The target is a domain of human ferredoxin-fold anticodon-binding domain-containing protein 1 (FDXACB1). Its site spans a lysine-bearing loop, the adjoining helix and nearby strands. The binder is an antibody Fv with heavy (HC) and light (LC) chains, each numbered sequentially. All structures and binding outcomes here are computed predictions, not measurements.

Target sequence: LYPPCYVHDVSFWIDQKKGFDELEFHTVARAVSQDTIISIQFLSRFQHPKTQQVSLCYRLTYQTCDKALTQQQVASMQSQFRKEIQQHLYVIPR

Starting design: VH: QVQLVQSGAEVKKPGATVKISCKVSGYTFTDYYMHWVQQAPGKGLEWMGRVDPEDGETKYDPKFQGRVTITADTSTDTAYMELSSLRSEDTAVYYCARDYYGDISYWRYFDYWGQGTLVTVSS VL: DIVMTQSPDSLAVSLGERATINCKSSQSVLYSSDNKNYLAWYQQKPGQPPKLLIYWASTRESGVPDRFSGSGSGTDFTLTISSLQAEDVAVYYCQQYYSYPTFGQGTKLEQL

In silico complex, binder last:
């Protein structure tokens, strides 16, 4: 049996002038989760038809082989990650 | 119509500081990042850093190790690049360059360039 | 750092003939989020700043003649001049903007 894994999606509006730094997004994810996020998958890009604002959506998979993860620990990491990307990447989480 | 006009050539001694200006016209200065690129004789182009003229945010190439300061003055539509502790290997042509606006990319290509400013560092 | 390596370092081509310049990146410059190659090409004549020719690997900048074309994906890219003109003698640079910008070392194109 494999340890449980947890999947959380994150979507956010980007600032099109500042742009979106995907490499830094991965760096923030690894730092906040202490490498517990094992997969980051791009899911979708959406452009709002009226405002022309662009949002991106990514899927994060949390898992570790050598420590038990709880749903509460993962939820805390996800919450911190949403805060950190807003502070560092010029995005507005949805 | 879009123009980036740089200040004239400079001759400096090692250890000195140079400050190069780049005055823009033909577009809204605060709508685009301004970049600086070094081209040493017989060498290629090297990105040095950028500034967002709207809020003053900067990014620098680590190899200039805090020797470079890039600023923007929105009252005169002029960007500046200051390079301190000059070395002989800093002898180069320095370009300001505007990036493209309107895509999701964080890093971009450069659609308009200044004419270049030769800085010669000699003892 | 993403290292950009051009080949050849110099090239001599007769007027009307095809010139081919290659550019290789040390890692992929293809973004999955928009499926674009973050690769540009510039032309630089003596005493002049670089001039943008191609962006997104294959999109020609406004005012650039049809004889210039870009191709490739991922790590391997090519600039092709289908029929060399005298005014095409210059140094050509590739540039990635997948991360902070880096340029190839340049390819000097001469008239044979």
């Amino acid at each position: 049996l494999y340890p449980p894994c947890y999947v959380h999606d994150v979507s956010f509006w980007i600032d099109q002038k500042k742009g979106f730094d995907e490499l830094e997004f991965h760096t923030v994810a690894r730092a906040v989760s202490q490498d517990t996020i094992i997969s980051i998958q791009f899911l979708s890009r959406f452009q709002h038809p009226k405002t022309q604002q662009v949002s991106l959506c990514y899927r994060l998979t949390y898992q570790t082989c050598d420590k038990a993860l709880t749903q509460q620990q993962v939820a805390s990491m996800q919450s911190q990650f949403r805060k950190e990307i807003q502070q560092h990447l010029y995005v507005i989480p949805r | 119509q879009v123009q980036l006009v740089q200040s004239g050539a400079e001759v400096k001694k090692p250890g000195a500081t140079v400050k190069i200006s780049c005055k823009v016209s033909g577009y809204t200065f605060t709508d685009y990042y301004m970049h600086w690129v070094q081209q040493a004789p017989g060498k290629g182009l090297e990105w040095m850093g950028r500034v967002d003229p709207e809020d003053g945010e900067t990014k620098y190439d680590p190899k200039f190790q805090g020797r470079v300061t890039i600023t923007a003055d929105t009252s005169t539509d002029t960007a500046y690049m200051e390079l301190s502790s000059l070395r002989s290997e800093d002898t180069a042509v320095y370009y300001c360059a505007r990036d493209y606006y309107g895509d999701i990319s964080y890093w971009r290509y450069f659609d308009y360039w200044g004419q270049g400013t030769l800085v010669t560092v000699s003892s | 750092d993403i290292v950009m390596t051009q080949s050849p370092d110099s090239l001599a081509v007769s007027l009307g003939e095809r010139a081919t310049i290659n550019c290789k990146s040390s890692q992929s410059v293809l973004y999955s989020s928009d499926n674009k190659n973050y690769l540009a090409w510039y032309q630089q004549k003596p005493g002049q700043p670089p001039k943008l020719l191609i962006y997104w690997a294959s999109t020609r900048e406004s005012g650039v003649p049809d004889r210039f074309s870009g191709s490739g994906s991922g790590t391997d890219f090519t600039l092709t001049i289908s029929s060399l003109q005298a005014e095409d003698v210059a140094v050509y640079y590739c540039q990635q903007y997948y991360s902070y910008p880096t340029f190839g070392q340049g390819t000097k194109l001469e008239q044979l």

At the start, HC Asp52, Glu54, Asp55 and Glu57 form salt bridges with the target's Lys17 and Lys18. CDR-H3 lies along the same loop, while the LC meets target Glu22, Leu23 and Phe42. Each trial edits the best design so far, called the template.

## Trial 1: LC positions 27 and 100

LC Gln27Glu + Tyr100Thr changes residues in CDR-L1 and CDR-L3 that have no stable contact with the target. The pair is predicted to impair binding slightly. Neither new residue engages the target, and small shifts in CDR-H3 contacts do not explain the loss. The template is unchanged.

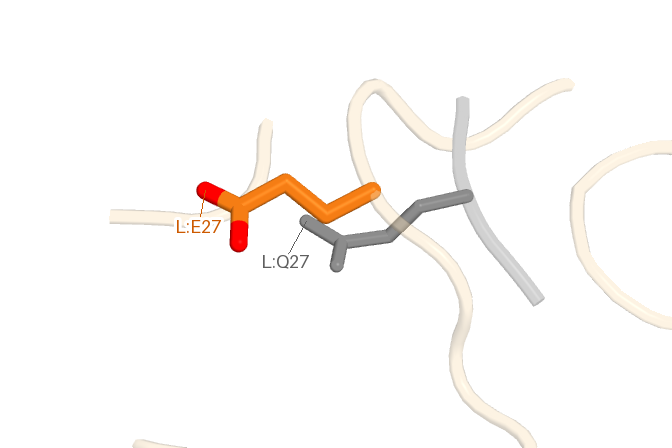
LC Gln27Glu, with the old side chain gray and the new one orange; target residues, blue in close-ups, are too distant to appear here. Each close-up shows one of several predicted models, with close polar atoms joined by dashes; the text counts only contacts that most of the models share.

## Trial 2: LC positions 59 and 100

LC Thr59Glu + Tyr100Thr pairs the same CDR-L3 edit with one in CDR-L2, also outside the contact surface. This is predicted to be slightly harmful and is dropped. The contacts stay the same and offer no explanation.

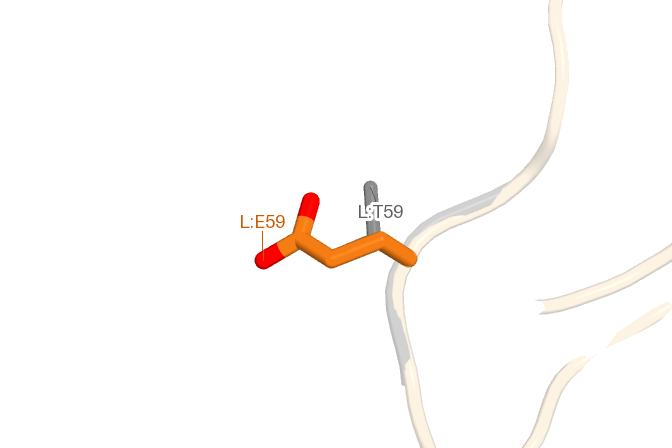
LC Thr59Glu, with no target residue near enough to draw.

## Trial 3: LC positions 33 and 100

LC Ser33Phe + Tyr100Thr adds the replacement of a CDR-L1 serine that rests against target Phe42. The pair is predicted to improve binding and becomes the template. LC Phe33 touches both Glu22 and Phe42 of the target, and HC Ile104 reaches target Leu56. The ring probably covers more nonpolar surface than serine can, although neither edit is tested alone.

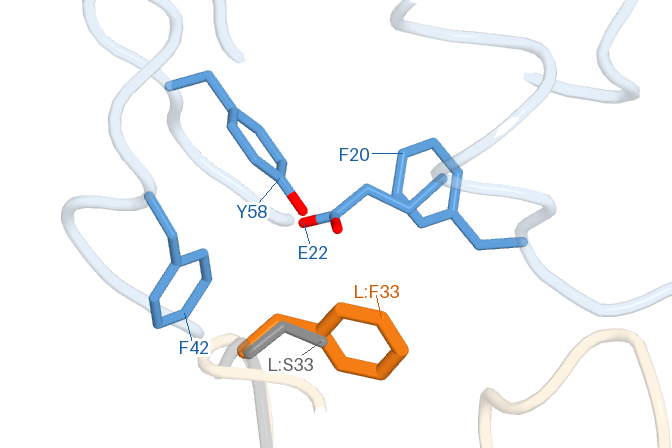
LC Ser33Phe beside target Phe20, Glu22, Phe42 and Tyr58.

## Trial 4: LC position 33

LC Phe33Leu swaps the ring lying against target Glu22 and Phe42 for a branched aliphatic group. It is predicted to destabilize the complex slightly, so phenylalanine stays. Leucine keeps target Phe42 and trades Glu22 for Phe20, but HC Ile104 loses target Leu56 and LC Tyr98 loses target Leu23. Shape appears to matter here as well as hydrophobicity.

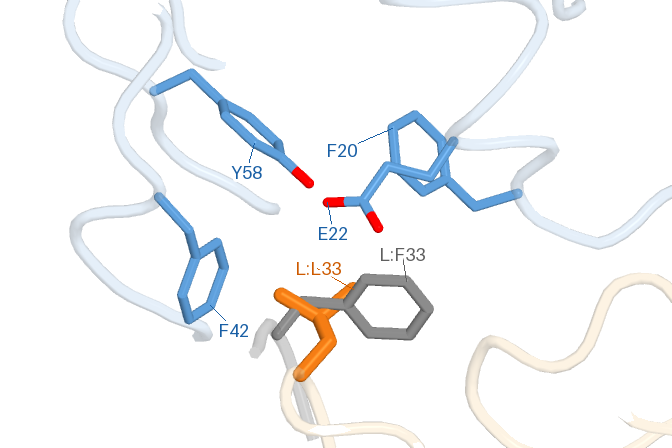
LC Phe33Leu with target Phe20, Glu22, Phe42 and Tyr58.

## Trial 5: LC positions 33 and 99

LC Phe33Ser + Ser99Tyr removes the same ring and enlarges a CDR-L3 serine that grazes target Leu23. The combination is predicted to impair binding and is set aside. LC Ser33 hydrogen-bonds to target Glu22 and still meets Phe42, while LC Tyr99 leans on target Leu23. These gains may be too small to repay the lost aromatic surface.

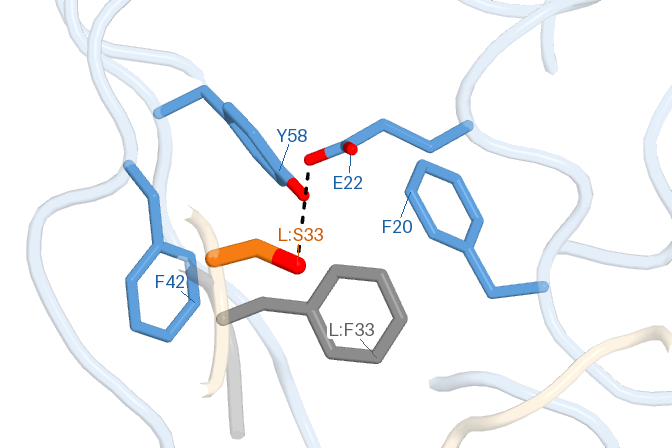
LC Phe33Ser near target Phe20, Glu22, Phe42 and Tyr58.

## Trial 6: LC positions 33 and 101

LC Phe33Ser + Pro101Trp combines that reversion with replacement of a CDR-L3 proline that has no lasting target contact. It is predicted to be very harmful, and the template stands. The serine behaves as in trial 5, and the tryptophan finds no partner on the target. The larger loss may arise because a bulky residue in place of proline disturbs the loop.

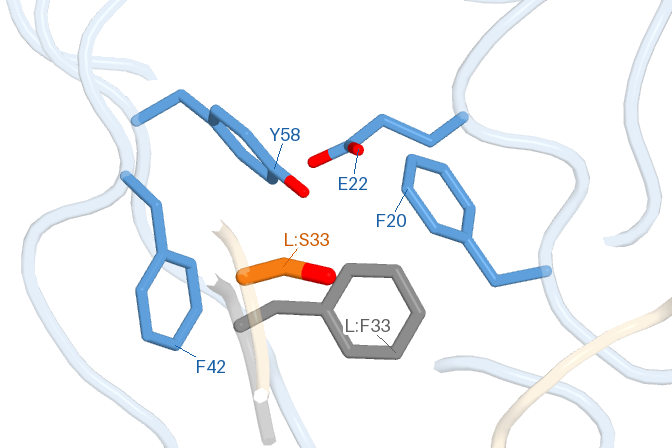
LC Phe33Ser facing target Phe20, Glu22, Phe42 and Tyr58.

## Trial 7: HC positions 32, 54 and 105

HC Tyr32Trp + Glu54Trp + Ser105Gln alters all three HC CDRs. HC Glu54 forms a salt bridge with target Lys17, which HC Tyr32 only brushes, and HC Ser105 skims target Gly19 and Phe20. The set is predicted to destabilize the complex greatly and is discarded. The binder can no longer be placed reliably, so new contacts cannot be assigned. Loss of the charge pair is a plausible cause, as is the added bulk.

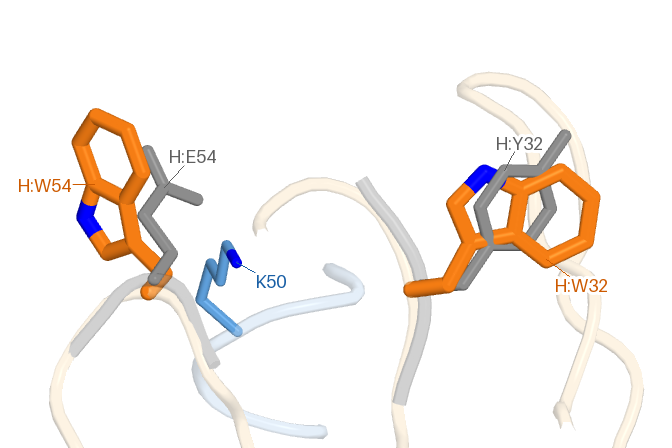
HC Glu54Trp and Tyr32Trp near target Lys50, with the old binder superimposed on the new pose.

## Trial 8: LC positions 31 and 33

LC Tyr31Phe + Phe33Ser takes the hydroxyl from a tyrosine resting on target Glu22 and again removes the ring beside target Phe42. The edits are predicted to impair binding and are not kept. LC Phe31 retains its contact, LC Ser33 touches only target Phe42, and HC Ile104 loses target Leu56. All three variants restoring serine fare worse, which suggests that it fills this patch poorly.

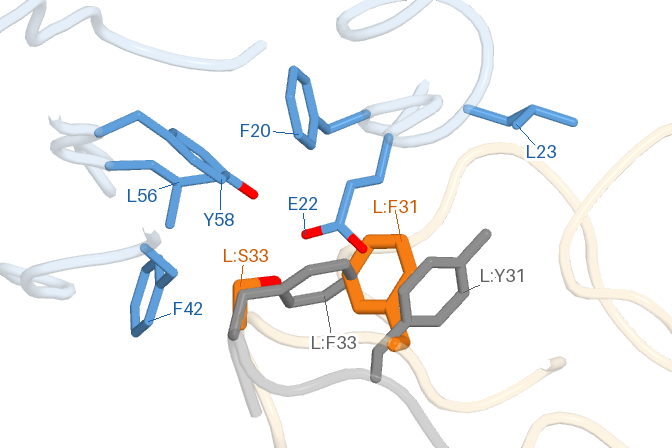
LC Tyr31Phe + Phe33Ser with target Phe20, Glu22, Leu23, Phe42, Leu56 and Tyr58.

## Trial 9: HC position 100, LC positions 33 and 56

In HC Tyr100Trp + LC Phe33Pro + LC Trp56Tyr, only the phenylalanine starts with steady contacts, to target Glu22 and Phe42. The set is predicted to stabilize the complex, and all three edits enter the template. LC Pro33 sits against target Phe42 and Leu56, while the other two new residues stay off the target. HC Ile104 gains target Arg45, and HC Tyr106 gains target Tyr90 and a backbone hydrogen bond to Phe20. Proline may offer a compact nonpolar surface while stiffening CDR-L1, though its effect is not isolated.

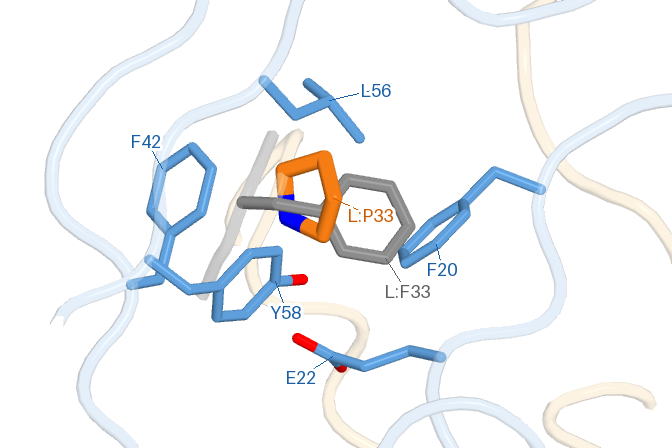
LC Phe33Pro among target Phe20, Glu22, Phe42, Leu56 and Tyr58.

## Trial 10: HC position 30

HC Thr30Asp changes a CDR-H1 residue whose backbone hydrogen-bonds to target Lys17. It is predicted to be harmless but no real gain, so threonine remains. The bond persists, as expected for a main-chain interaction, and the added charge forms no salt bridge.

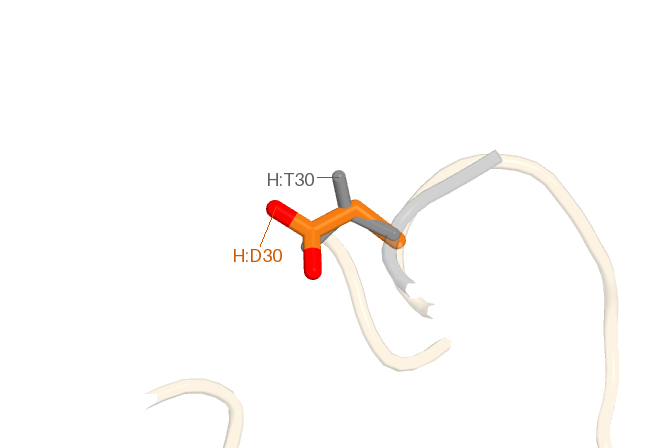
HC Thr30Asp, with no target residue close enough to show.

## Trial 11: HC position 100, LC position 33

HC Trp100Tyr + LC Pro33Ile reverts a noncontacting residue and replaces the proline on target Phe42 and Leu56. The pair is predicted to impair binding severely and is rejected. Isoleucine keeps both contacts and adds target Phe20 and Tyr58, but LC Ser32 loses target Phe42 and HC Ile104 loses target Arg45 and Val54. Wider contact at one position may come at the cost of the surrounding fit, although the HC edit could also contribute.

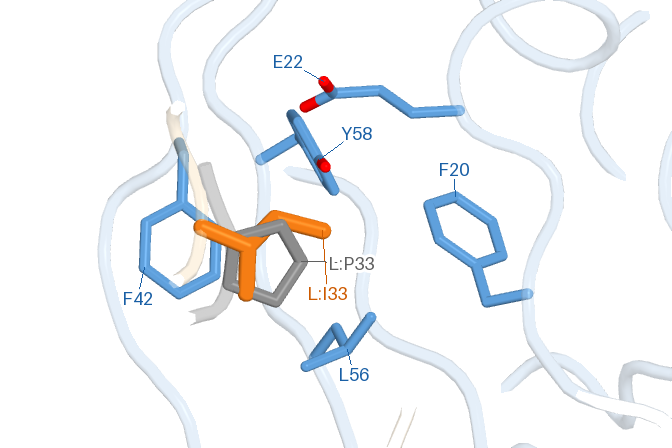
LC Pro33Ile among target Phe20, Glu22, Phe42, Leu56 and Tyr58.

## Trial 12: HC position 102, LC positions 32 and 99

HC Gly102Pro + LC Ser32His + LC Ser99Gly replaces a noncontacting glycine and two serines. LC Ser32 hydrogen-bonds to target Glu22 and touches Phe42, and LC Ser99 now rests on target Leu23. The set is predicted to be helpful and becomes the template. Histidine preserves the serine's interactions and also lies against target Glu22. LC Gly99 hardly reaches target Leu23, which LC Ile2 now meets. HC Pro102 makes no steady contact but may stiffen CDR-H3. The three contributions cannot be separated.

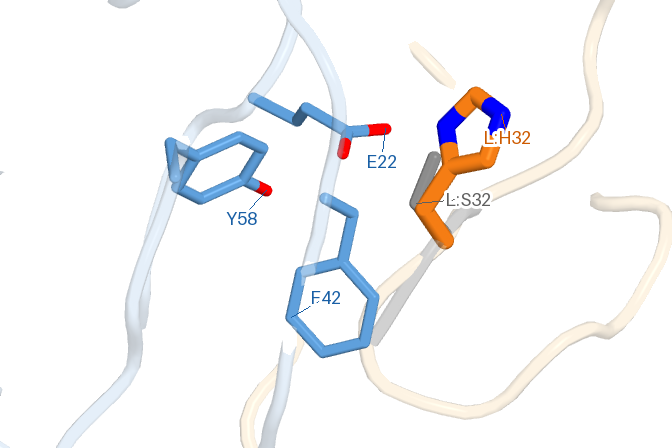
LC Ser32His beside target Glu22, Phe42 and Tyr58.

## Trial 13: HC positions 30 and 100, LC position 100

In HC Thr30Asp + HC Trp100Tyr + LC Thr100His, the only existing contact is a faint one between HC Thr30 and target Lys17. The set is predicted to leave binding about the same and is not adopted. Contacts are unchanged. Since HC Trp100Tyr appears tolerated here, the loss in trial 11 more likely stems from replacing LC Pro33.

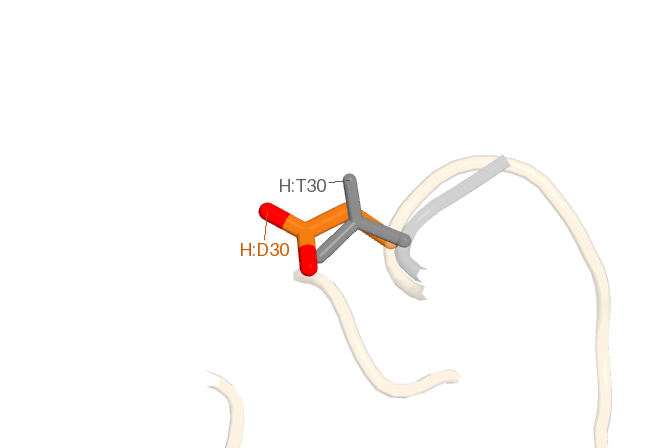
HC Thr30Asp, with no target residue within drawing range.

## Trial 14: HC position 106, LC positions 32 and 34

HC Tyr106Pro + LC His32Trp + LC Asp34Tyr replaces a tyrosine spanning target Gly19, Phe20, Asp21 and Tyr90, the histidine bonded to target Glu22, and an aspartate grazing target Arg45. It is predicted to destabilize the complex markedly and is dropped. Proline no longer reaches target Tyr90, tryptophan loses the side-chain hydrogen bond to target Glu22, and target Arg45 parts from HC Asp103 and Ile104. Any of these losses could contribute.

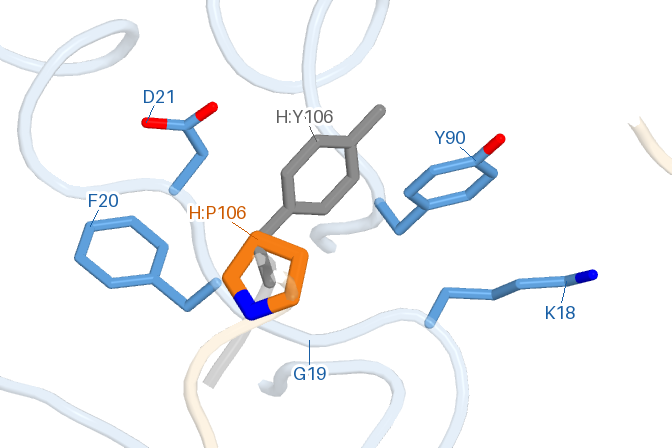
HC Tyr106Pro with target Lys18, Gly19, Phe20, Asp21 and Tyr90.

## The resulting design

The best design is that of trial 12, predicted to bind far better than the start. It carries HC Tyr100Trp + Gly102Pro and LC Ser32His + Ser33Pro + Trp56Tyr + Ser99Gly + Tyr100Thr.

Final design: VH: QVQLVQSGAEVKKPGATVKISCKVSGYTFTDYYMHWVQQAPGKGLEWMGRVDPEDGETKYDPKFQGRVTITADTSTDTAYMELSSLRSEDTAVYYCARDWYPDISYWRYFDYWGQGTLVTVSS VL: DIVMTQSPDSLAVSLGERATINCKSSQSVLYHPDNKNYLAWYQQKPGQPPKLLIYYASTRESGVPDRFSGSGSGTDFTLTISSLQAEDVAVYYCQQYYGTPTFGQGTKLEQL

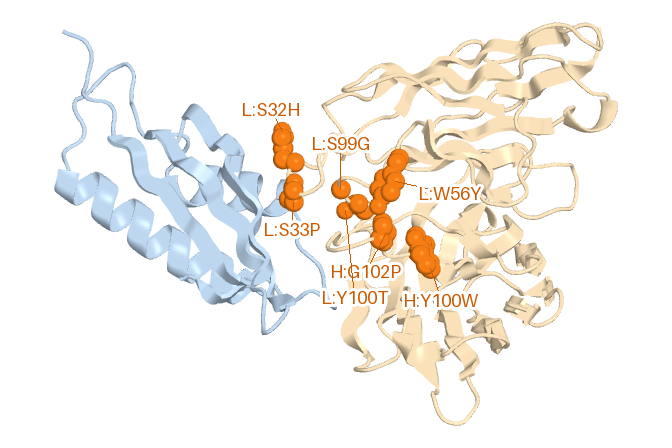
The final complex, with the target pale blue, the binder pale orange and side chains that differ from the start as orange spheres.

The predictions favor acidic residues at HC 52, 54, 55 and 57 opposite target Lys17 and Lys18, and at HC 103 opposite target Arg45. In CDR-H3, they favor a nonpolar HC Ile104 against target Ile14 and Leu56, and an aromatic HC Tyr106 reaching from the target loop to Tyr90. Most of these preferences rest on modelled contacts, not isolated edits.

On the LC, the favored design surrounds target Glu22 with rings that can hydrogen-bond: Tyr31, His32 and Tyr98. LC position 33, facing target Phe20, Phe42 and Leu56, appears best served by proline, with phenylalanine ahead of leucine and serine. The predictions argue against isoleucine there and, less certainly, against bulky replacements for HC Glu54, LC His32 or LC Pro101, or proline at HC 106.